Mutating a minibinder against a snake phospholipase A2

The target is acidic phospholipase A2 2 from Tropidechis carinatus.

Target sequence: NLYQFGNMIQCANHGRRPTRHYMDYGCYCGKGGSGTPVDELDRCCQTHDDCYGEAEKLPACNYMMSGPYYNTYSYECNDGELTCKDNNDECKAFICNCDRTAAICFARAPYNDANWNIDTKTRC

Starting binder: SRKEEILEEIREDISDYVRDYLEEYGDNEFSEKEIEEIIDYMANTVFEENWEKKGEDFTIEMVKEDPALEFFFLMLKKVIKEEKKRQ

Predicted starting complex, target first:
């Protein structure tokens, strides 16, 4: 869920950047989007959006009633290391890995202040 | 019970946070019922996550210092607003 995702971002980043900075960045971060991602961080967000899209296509998983945003999974953070636990069913495990991959991606990607809060109508 | 007391304290803190935020930024896109539903959902989510991980070591001060709470609220707002547009 969104609270868990926020905790993952903080875990991988070691708290070095306020998590809200990832909420309105580029064309894809913190919003469904379009166009060409503006940089590496925006590509992380595009991939995360696509990952949730793939989760909704899983034949054994019906996220439409609860949505991937609301799905609660089992994970842990150990010294910046994120783990999706083995007690997740297939559907929870998929969303957990979407969020884990994104949190790690965010921590590695350069952050460009100029790409925060861009005009998506003209630039995406 | 102790769980119920902790949950109620979390709910009160989250209610204060959410309502202060909406007042400060002039955000009036949610009805009172929707605000209560957001607060309830957030409180239960935060409680369950921290209780599972910390159990009896969990304190209300951990919620007040939680950097993920702002992310949670702001993202939840965006998701709910998007859902309303589809109706």
């Amino acid at each position: 869920n969104l609270y868990q995702f926020g905790n993952m971002i903080q875990c991988a980043n070691h708290g070095r950047r306020p998590t809200r900075h990832y909420m309105d960045y580029g064309c894809y971060c913190g919003k469904g989007g379009s166009g060409t991602p503006v940089d590496e961080l925006d590509r992380c967000c595009q991939t995360h959006d696509d990952c949730y899209g793939e989760a909704e296509k899983l034949p054994a998983c019906n996220y439409m009633m609860s949505g991937p945003y609301y799905n609660t999974y089992s994970y842990e953070c150990n010294d910046g290391e994120l783990t999706c636990k083995d007690n997740n069913d297939e559907c929870k495990a998929f969303i957990c890995n979407c969020d884990r991959t994104a949190a790690i991606c965010f921590a590695r990607a350069p952050y460009n202040d100029a790409n925060w809060n861009i005009d998506t109508k003209t630039r995406c | 019970s102790r769980k119920e007391e902790i949950l109620e304290e979390i709910r009160e803190d989250i209610s204060d946070y959410v309502r202060d935020y909406l007042e400060e930024y002039g955000d009036n896109e949610f009805s009172e019922k929707e605000i209560e539903e957001i607060i309830d959902y957030m409180a239960n989510t935060v409680f369950e996550e921290n209780w599972e991980k910390k159990g009896e070591d969990f304190t209300i001060e951990m919620v007040k210092e939680d950097p993920a709470l702002e992310f949670f609220f702001l993202m939840l707002k965006k998701v709910i607003k998007e859902e309303k547009k589809r109706q």

Every structure and effect on binding described here comes from computation, not from experiment.

Variant 1. What follows from mutating the binder's arginine 2 to lysine, tyrosine 41 to phenylalanine, glutamate 49 to aspartate and alanine 68 to valine? Result: a predicted gain, and this becomes the parent sequence. In helix 4, Val68 keeps alanine's contacts with target Tyr3, Gly6 and Asn7 and adds Gln10. In helix 2, Phe41 still rests against target Tyr70, while the shorter Asp49 keeps Tyr3 but gives up hydrogen bonds to Gln4 and Tyr75. Position 2 lies outside the interface. Fuller packing by valine may explain the gain, though no mutation is tested alone.

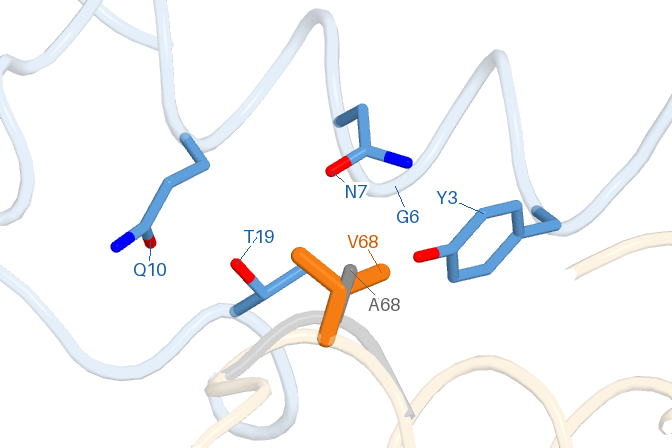
Alanine 68 to valine, with the old side chain gray, the new one orange and target Tyr3, Gly6, Asn7, Gln10 and Thr19 blue. In every panel, a dashed line is a polar contact in that particular model; a bond that most other predictions lack is treated as absent in the text.

Variant 2. How does the binder fare with isoleucine 6 to valine, tyrosine 25 to arginine, glutamate 37 to alanine and glutamate 52 to lysine? Result: predicted affinity is about the same, so the parent sequence stays. Only position 52 reaches the target. Its lysine hydrogen-bonds to target Ser74, which glutamate only grazed, but sits near the positive Lys85, and the two effects may cancel.

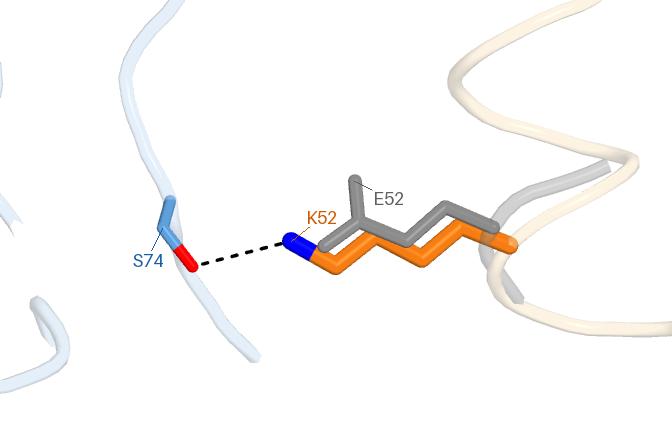
Glutamate 52 to lysine, beside target Ser74.

Variant 3. What is the effect of phenylalanine 41 to methionine, valine 46 to phenylalanine and glutamate 70 to tryptophan? Result: a large predicted loss, and the variant is dropped. Trp70 gives up glutamate's salt bridge to target Arg20 and finds no lasting partner. Met41 keeps target Tyr70 and adds Met65, while Phe46 stays against target Tyr3. The missing salt bridge or the added bulk could contribute, but their effects cannot be separated here.

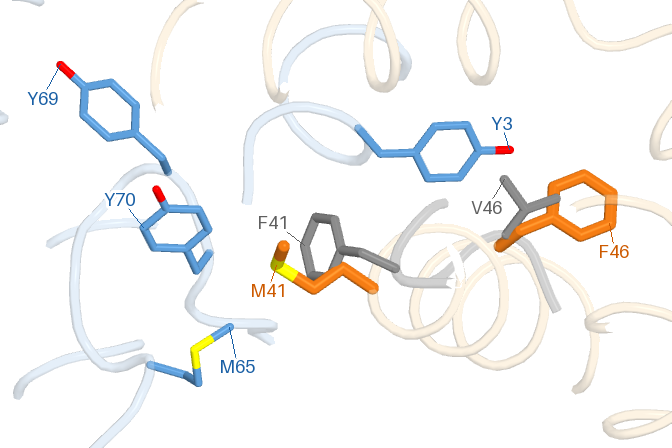
Phenylalanine 41 to methionine and valine 46 to phenylalanine, with target Tyr3, Met65, Tyr69 and Tyr70.

Variant 4. What comes of isoleucine 10 to valine, isoleucine 38 to methionine, phenylalanine 47 to leucine and glutamate 52 to lysine? Result: predicted affinity rises slightly, and all four mutations enter the parent sequence. None of the new side chains holds a contact with the target, and binder Lys53 stops packing against target Tyr75. The contacts do not explain the gain.

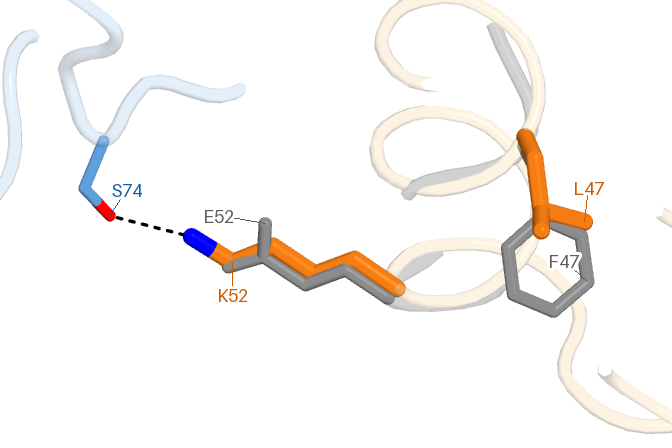
Glutamate 52 to lysine and phenylalanine 47 to leucine, with target Ser74.

Variant 5. What happens with valine 46 to serine, aspartate 49 to tyrosine, phenylalanine 71 to histidine and valine 79 to glutamate? Result: the binder is far less likely to bind, by the model, and the parent sequence stands. The variant cannot be placed reliably on the target. In the parent, Phe71 sits among target Leu2, Phe5, Gly6, Ile9, Thr19, Arg20 and Met23. Val46 and Asp49 touch target Tyr3, and Val79 meets target Tyr69 and Tyr70. Making three hydrophobic contact residues polar plausibly undermines this packing.

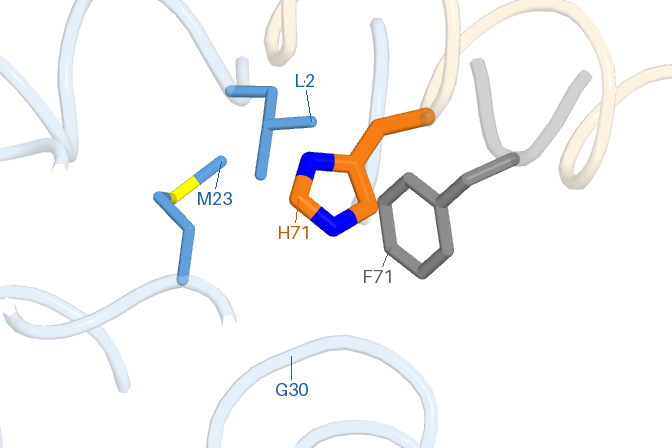
Phenylalanine 71 to histidine, with the old binder overlaid on the new pose near target Leu2, Met23 and Gly30.

Variant 6. How do threonine 45 to valine, valine 68 to asparagine, valine 79 to isoleucine and glutamate 83 to lysine affect the design? Result: predicted affinity falls, and none is kept. Asn68 hydrogen-bonds to target Asn7, Gln10 and Thr19 but loses valine's packing against Tyr3 and Gly6. Ile79 and Lys83 no longer pack against target Tyr70, although the lysine keeps a hydrogen bond to it, and Val45 adds target Asn1. The new hydrogen bonds may not repay the lost packing and the cost of stripping water from an amide.

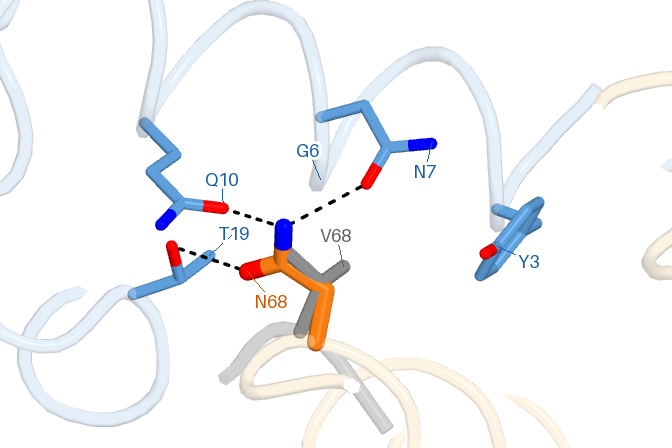
Valine 68 to asparagine, among target Tyr3, Gly6, Asn7, Gln10 and Thr19.

Variant 7. What about aspartate 13 to tyrosine, phenylalanine 41 to tyrosine, valine 68 to alanine and methionine 75 to glutamate? Result: a large predicted loss, with no trustworthy binding geometry, so the variant is discarded. Tyr41 and Ala68 restore starting residues, and position 13 is off the interface in the parent. That leaves Glu75 as the likeliest cause, since it puts a charge where methionine lay against target Leu2, Met23 and Gly30.

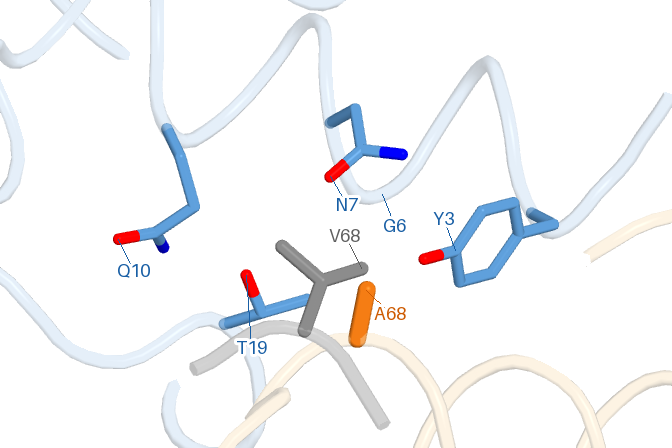
Valine 68 to alanine, with target Tyr3, Gly6, Asn7, Gln10 and Thr19.

Variant 8. What do isoleucine 6 to valine, glutamate 37 to alanine and lysine 77 to alanine do? Result: the prediction hardly moves, and the parent sequence is retained. None of these positions engages the target before or after. Elsewhere, binder Leu76 and Val79 lose target Tyr70, perhaps offset by new packing against target Leu2 and Met65.

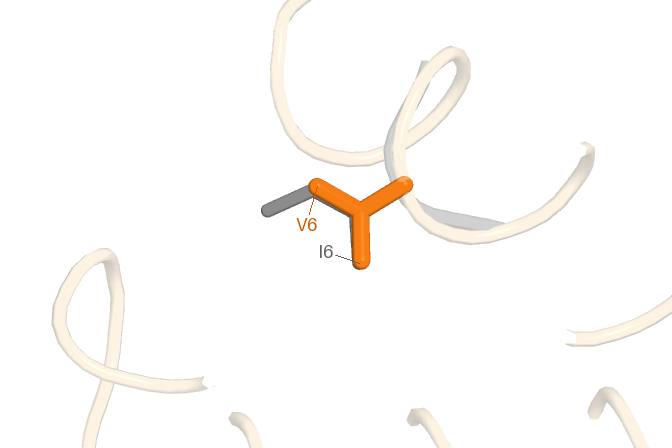
Isoleucine 6 to valine, with no target residue near enough to draw.

Variant 9. Where do aspartate 49 to leucine, aspartate 66 to tyrosine and valine 79 to leucine lead? Result: predicted affinity falls steeply, and the mutations are dropped. Asp66, in a binder loop, both hydrogen-bonds to and lies against target Tyr3, whereas Tyr66 makes no stable contact. Leu79 trades target Tyr70 for Leu2, and Leu49 adds target Gln4 and Thr72. A weaker hold on the two target tyrosines is a reasonable explanation.

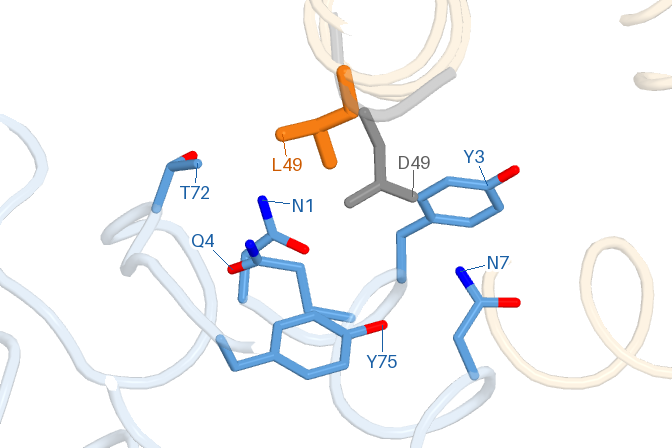
Aspartate 49 to leucine, near target Tyr3, Gln4, Thr72 and Tyr75.

Variant 10. How does the design respond to glutamate 36 to aspartate, phenylalanine 41 to tyrosine, valine 68 to aspartate and isoleucine 80 to methionine? Result: by the model it is much less likely to bind, so the parent sequence remains. Asp68 gains a hydrogen bond to target Thr19 but loses Tyr3 and Asn7, while contacts at the other mutated positions are unchanged. Together with variant 6, this suggests that position 68 is better served by nonpolar packing than by hydrogen bonds.

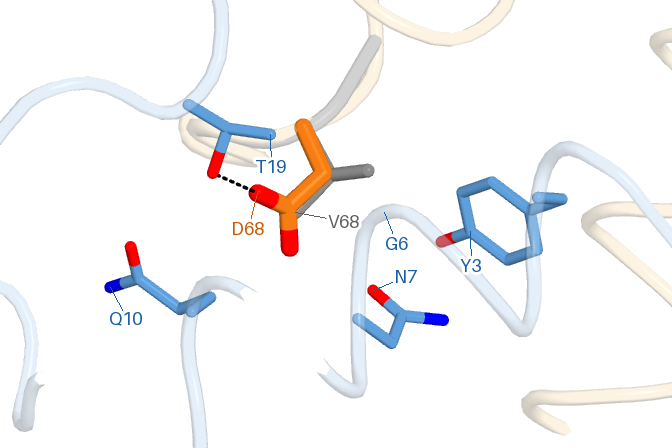
Valine 68 to aspartate, facing target Tyr3, Gly6, Asn7, Gln10 and Thr19.

Variant 11. What is the outcome of aspartate 49 to glutamate, lysine 54 to leucine, phenylalanine 71 to tryptophan and lysine 78 to glycine? Result: no clear predicted change, and nothing is carried forward. Trp71 touches the same target residues as phenylalanine, so this pocket appears to accept a larger aromatic ring. Glu49 regains its hydrogen bond to target Gln4, Gly78 loses target Met23, and position 54 stays clear of the interface.

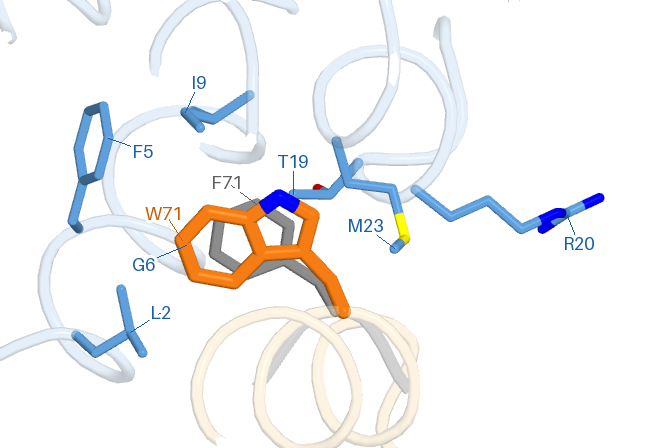
Phenylalanine 71 to tryptophan, among target Leu2, Phe5, Ile9, Thr19, Arg20 and Met23.

Variant 12. What follows from phenylalanine 71 to glutamine, valine 79 to serine and glutamate 83 to asparagine? Result: the predicted loss is large, and the variant is set aside. Gln71 retains only target Arg20 from the whole pocket. Ser79 swaps packing against target Tyr70 for a hydrogen bond, and Asn83 scarcely reaches that ring. Emptying the largely hydrophobic pocket probably matters, although the looser packing around Tyr70 may share the blame.

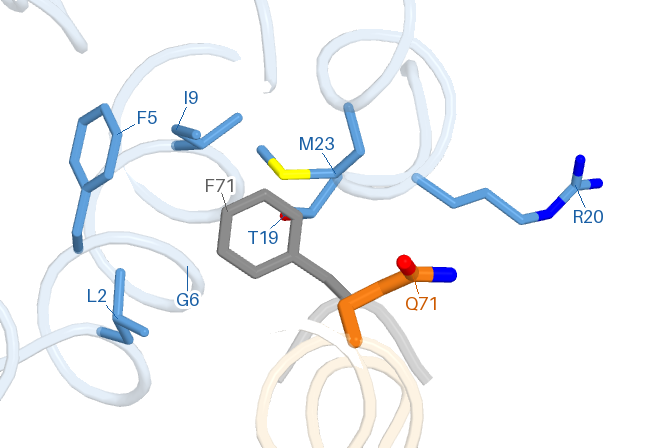
Phenylalanine 71 to glutamine, with target Leu2, Phe5, Ile9, Thr19, Arg20 and Met23.

Variant 13. What happens with isoleucine 6 to valine, aspartate 13 to tyrosine and tyrosine 25 to arginine? Result: a slight predicted gain makes this the parent sequence. All three positions lie in helix 1 and form no persistent contact with the target before or after, so the interface offers no explanation.

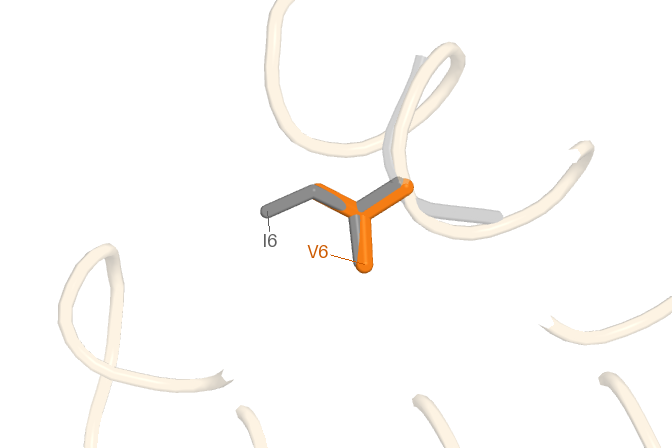
Isoleucine 6 to valine, with no target residue within drawing range.

Variant 14. How do aspartate 49 to tryptophan, phenylalanine 71 to serine and leucine 74 to isoleucine fare? Result: the model makes binding less likely, and the parent sequence is kept. Ser71 reaches only target Thr19 and Arg20, and Ile74 nearly loses target Met23. Trp49 adds packing against target Tyr75, but binder Asn50 and Lys53 lose their hydrogen bonds to the target. Again, a small polar residue seems a poor substitute for the ring at 71.

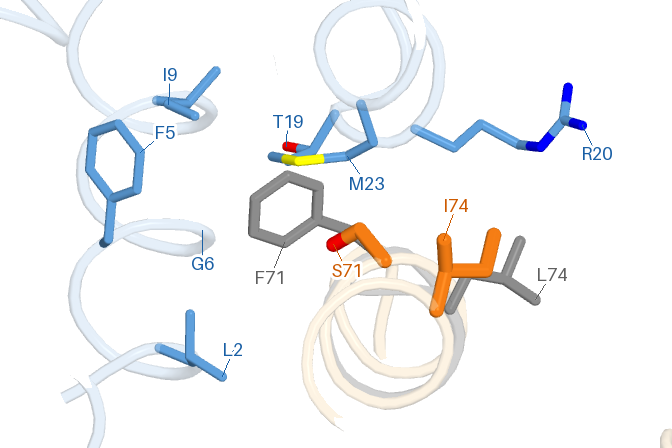
Phenylalanine 71 to serine and leucine 74 to isoleucine, near target Leu2, Phe5, Ile9, Thr19, Arg20 and Met23.

Variant 15. What is the effect of threonine 45 to valine, glutamate 70 to lysine and methionine 75 to tyrosine? Result: predicted affinity stays roughly level, and the variant is not adopted. Lys70 replaces the salt bridge to target Arg20 with a nearby like charge. Tyr75 keeps methionine's partners, adds target Phe5 and Lys31, and hydrogen-bonds to the Gly30 backbone, while Val45 adds target Asn1. Either these additions compensate, or the salt bridge matters little.

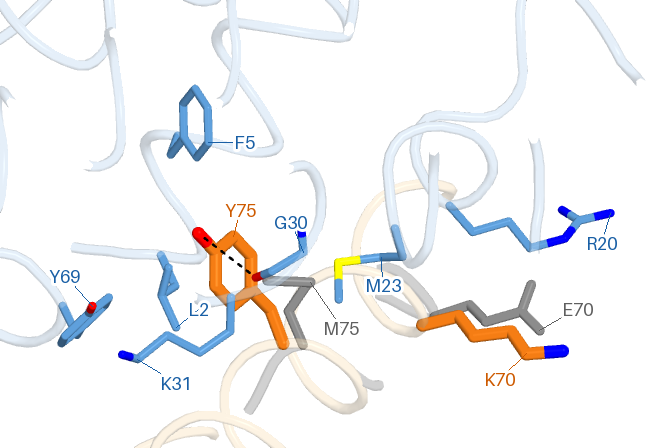
Methionine 75 to tyrosine and glutamate 70 to lysine, with target Leu2, Phe5, Arg20, Met23, Gly30 and Lys31.

Variant 16. What comes of phenylalanine 41 to alanine, aspartate 66 to glutamate, glutamate 70 to arginine and methionine 75 to isoleucine? Result: predicted affinity falls sharply, and the parent sequence stands. The model finds no dependable arrangement of the complex, so the new contacts are unknown. In the parent, these positions engage target Tyr70, Tyr3, Arg20 and the patch around Leu2, respectively. Disturbing them all at once may be more than the interface can absorb.

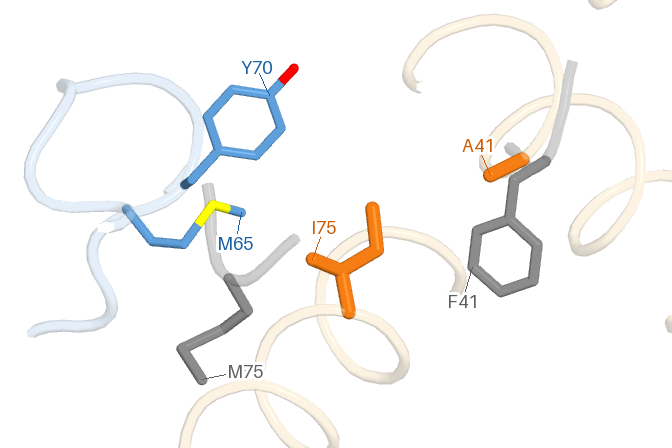
Methionine 75 to isoleucine and phenylalanine 41 to alanine, with the old binder overlaid on the new pose near target Met65 and Tyr70.

Variant 17. What do valine 46 to methionine, aspartate 49 to leucine and proline 67 to asparagine do? Result: the binder is about as likely to bind, by the model, and the parent sequence is unchanged. Met46 and Leu49 both stay against target Tyr3, and the leucine adds Gln4, while Asn67 only brushes target Gln10, where proline packed. Since Leu49 is tolerated here, the loss in variant 9 more likely arises at position 66 or 79.

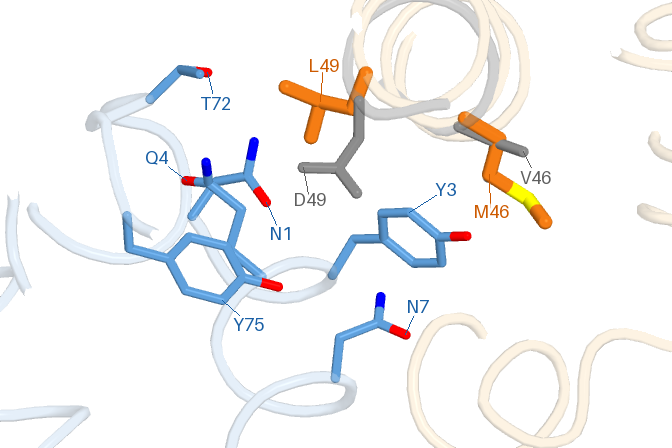
Aspartate 49 to leucine and valine 46 to methionine, near target Tyr3, Gln4, Thr72 and Tyr75.

The best design is variant 13, which also carries the mutations of variants 1 and 4. It shows a large predicted gain over the start, and its interface is modelled with confidence.

Final binder: SKKEEVLEEVREYISDYVRDYLEERGDNEFSEKEIEEMIDFMANTVLEDNWKKKGEDFTIEMVKEDPVLEFFFLMLKKVIKEEKKRQ

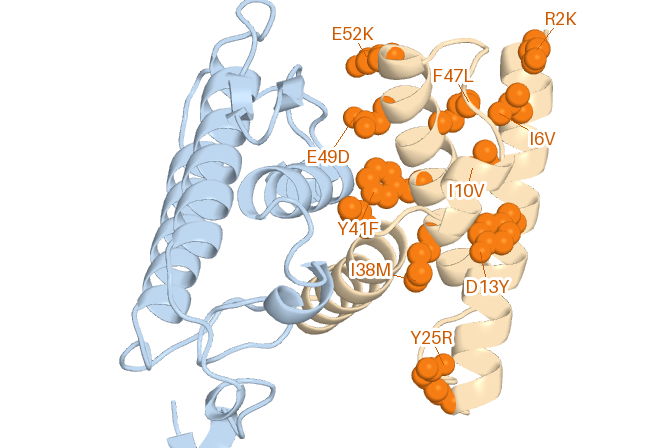
The final complex, with the target pale blue, the binder pale orange and side chains that differ from the start as orange spheres.

The predictions favor a binder whose helix 4 presents a hydrophobic face to this target, although each preference is inferred from mutations made in groups. Position 71 calls for a large aromatic, phenylalanine or tryptophan, in the pocket lined by target Leu2, Phe5, Ile9 and Met23. Position 68 suits a small nonpolar residue such as valine against target Tyr3, Gly6, Asn7 and Gln10. Position 75 accepts methionine or tyrosine beside target Leu2, Met23 and Gly30. Valine is favored at 79, against target Tyr69 and Tyr70, as every replacement accompanies a predicted loss.

Around this core, the predictions favor holding target Tyr3 with hydrogen bonds from binder Asp66 and Asn50, and target Tyr70 with an aromatic at 41 and glutamate at 83. Binder position 49 is more forgiving, and the salt bridge from Glu70 to target Arg20 can be lost without a net predicted penalty in some combinations. They argue against replacing Asp66, against small polar or charged residues at 68, 71, 75 and 79, and against trading hydrophobic packing for extra hydrogen bonds.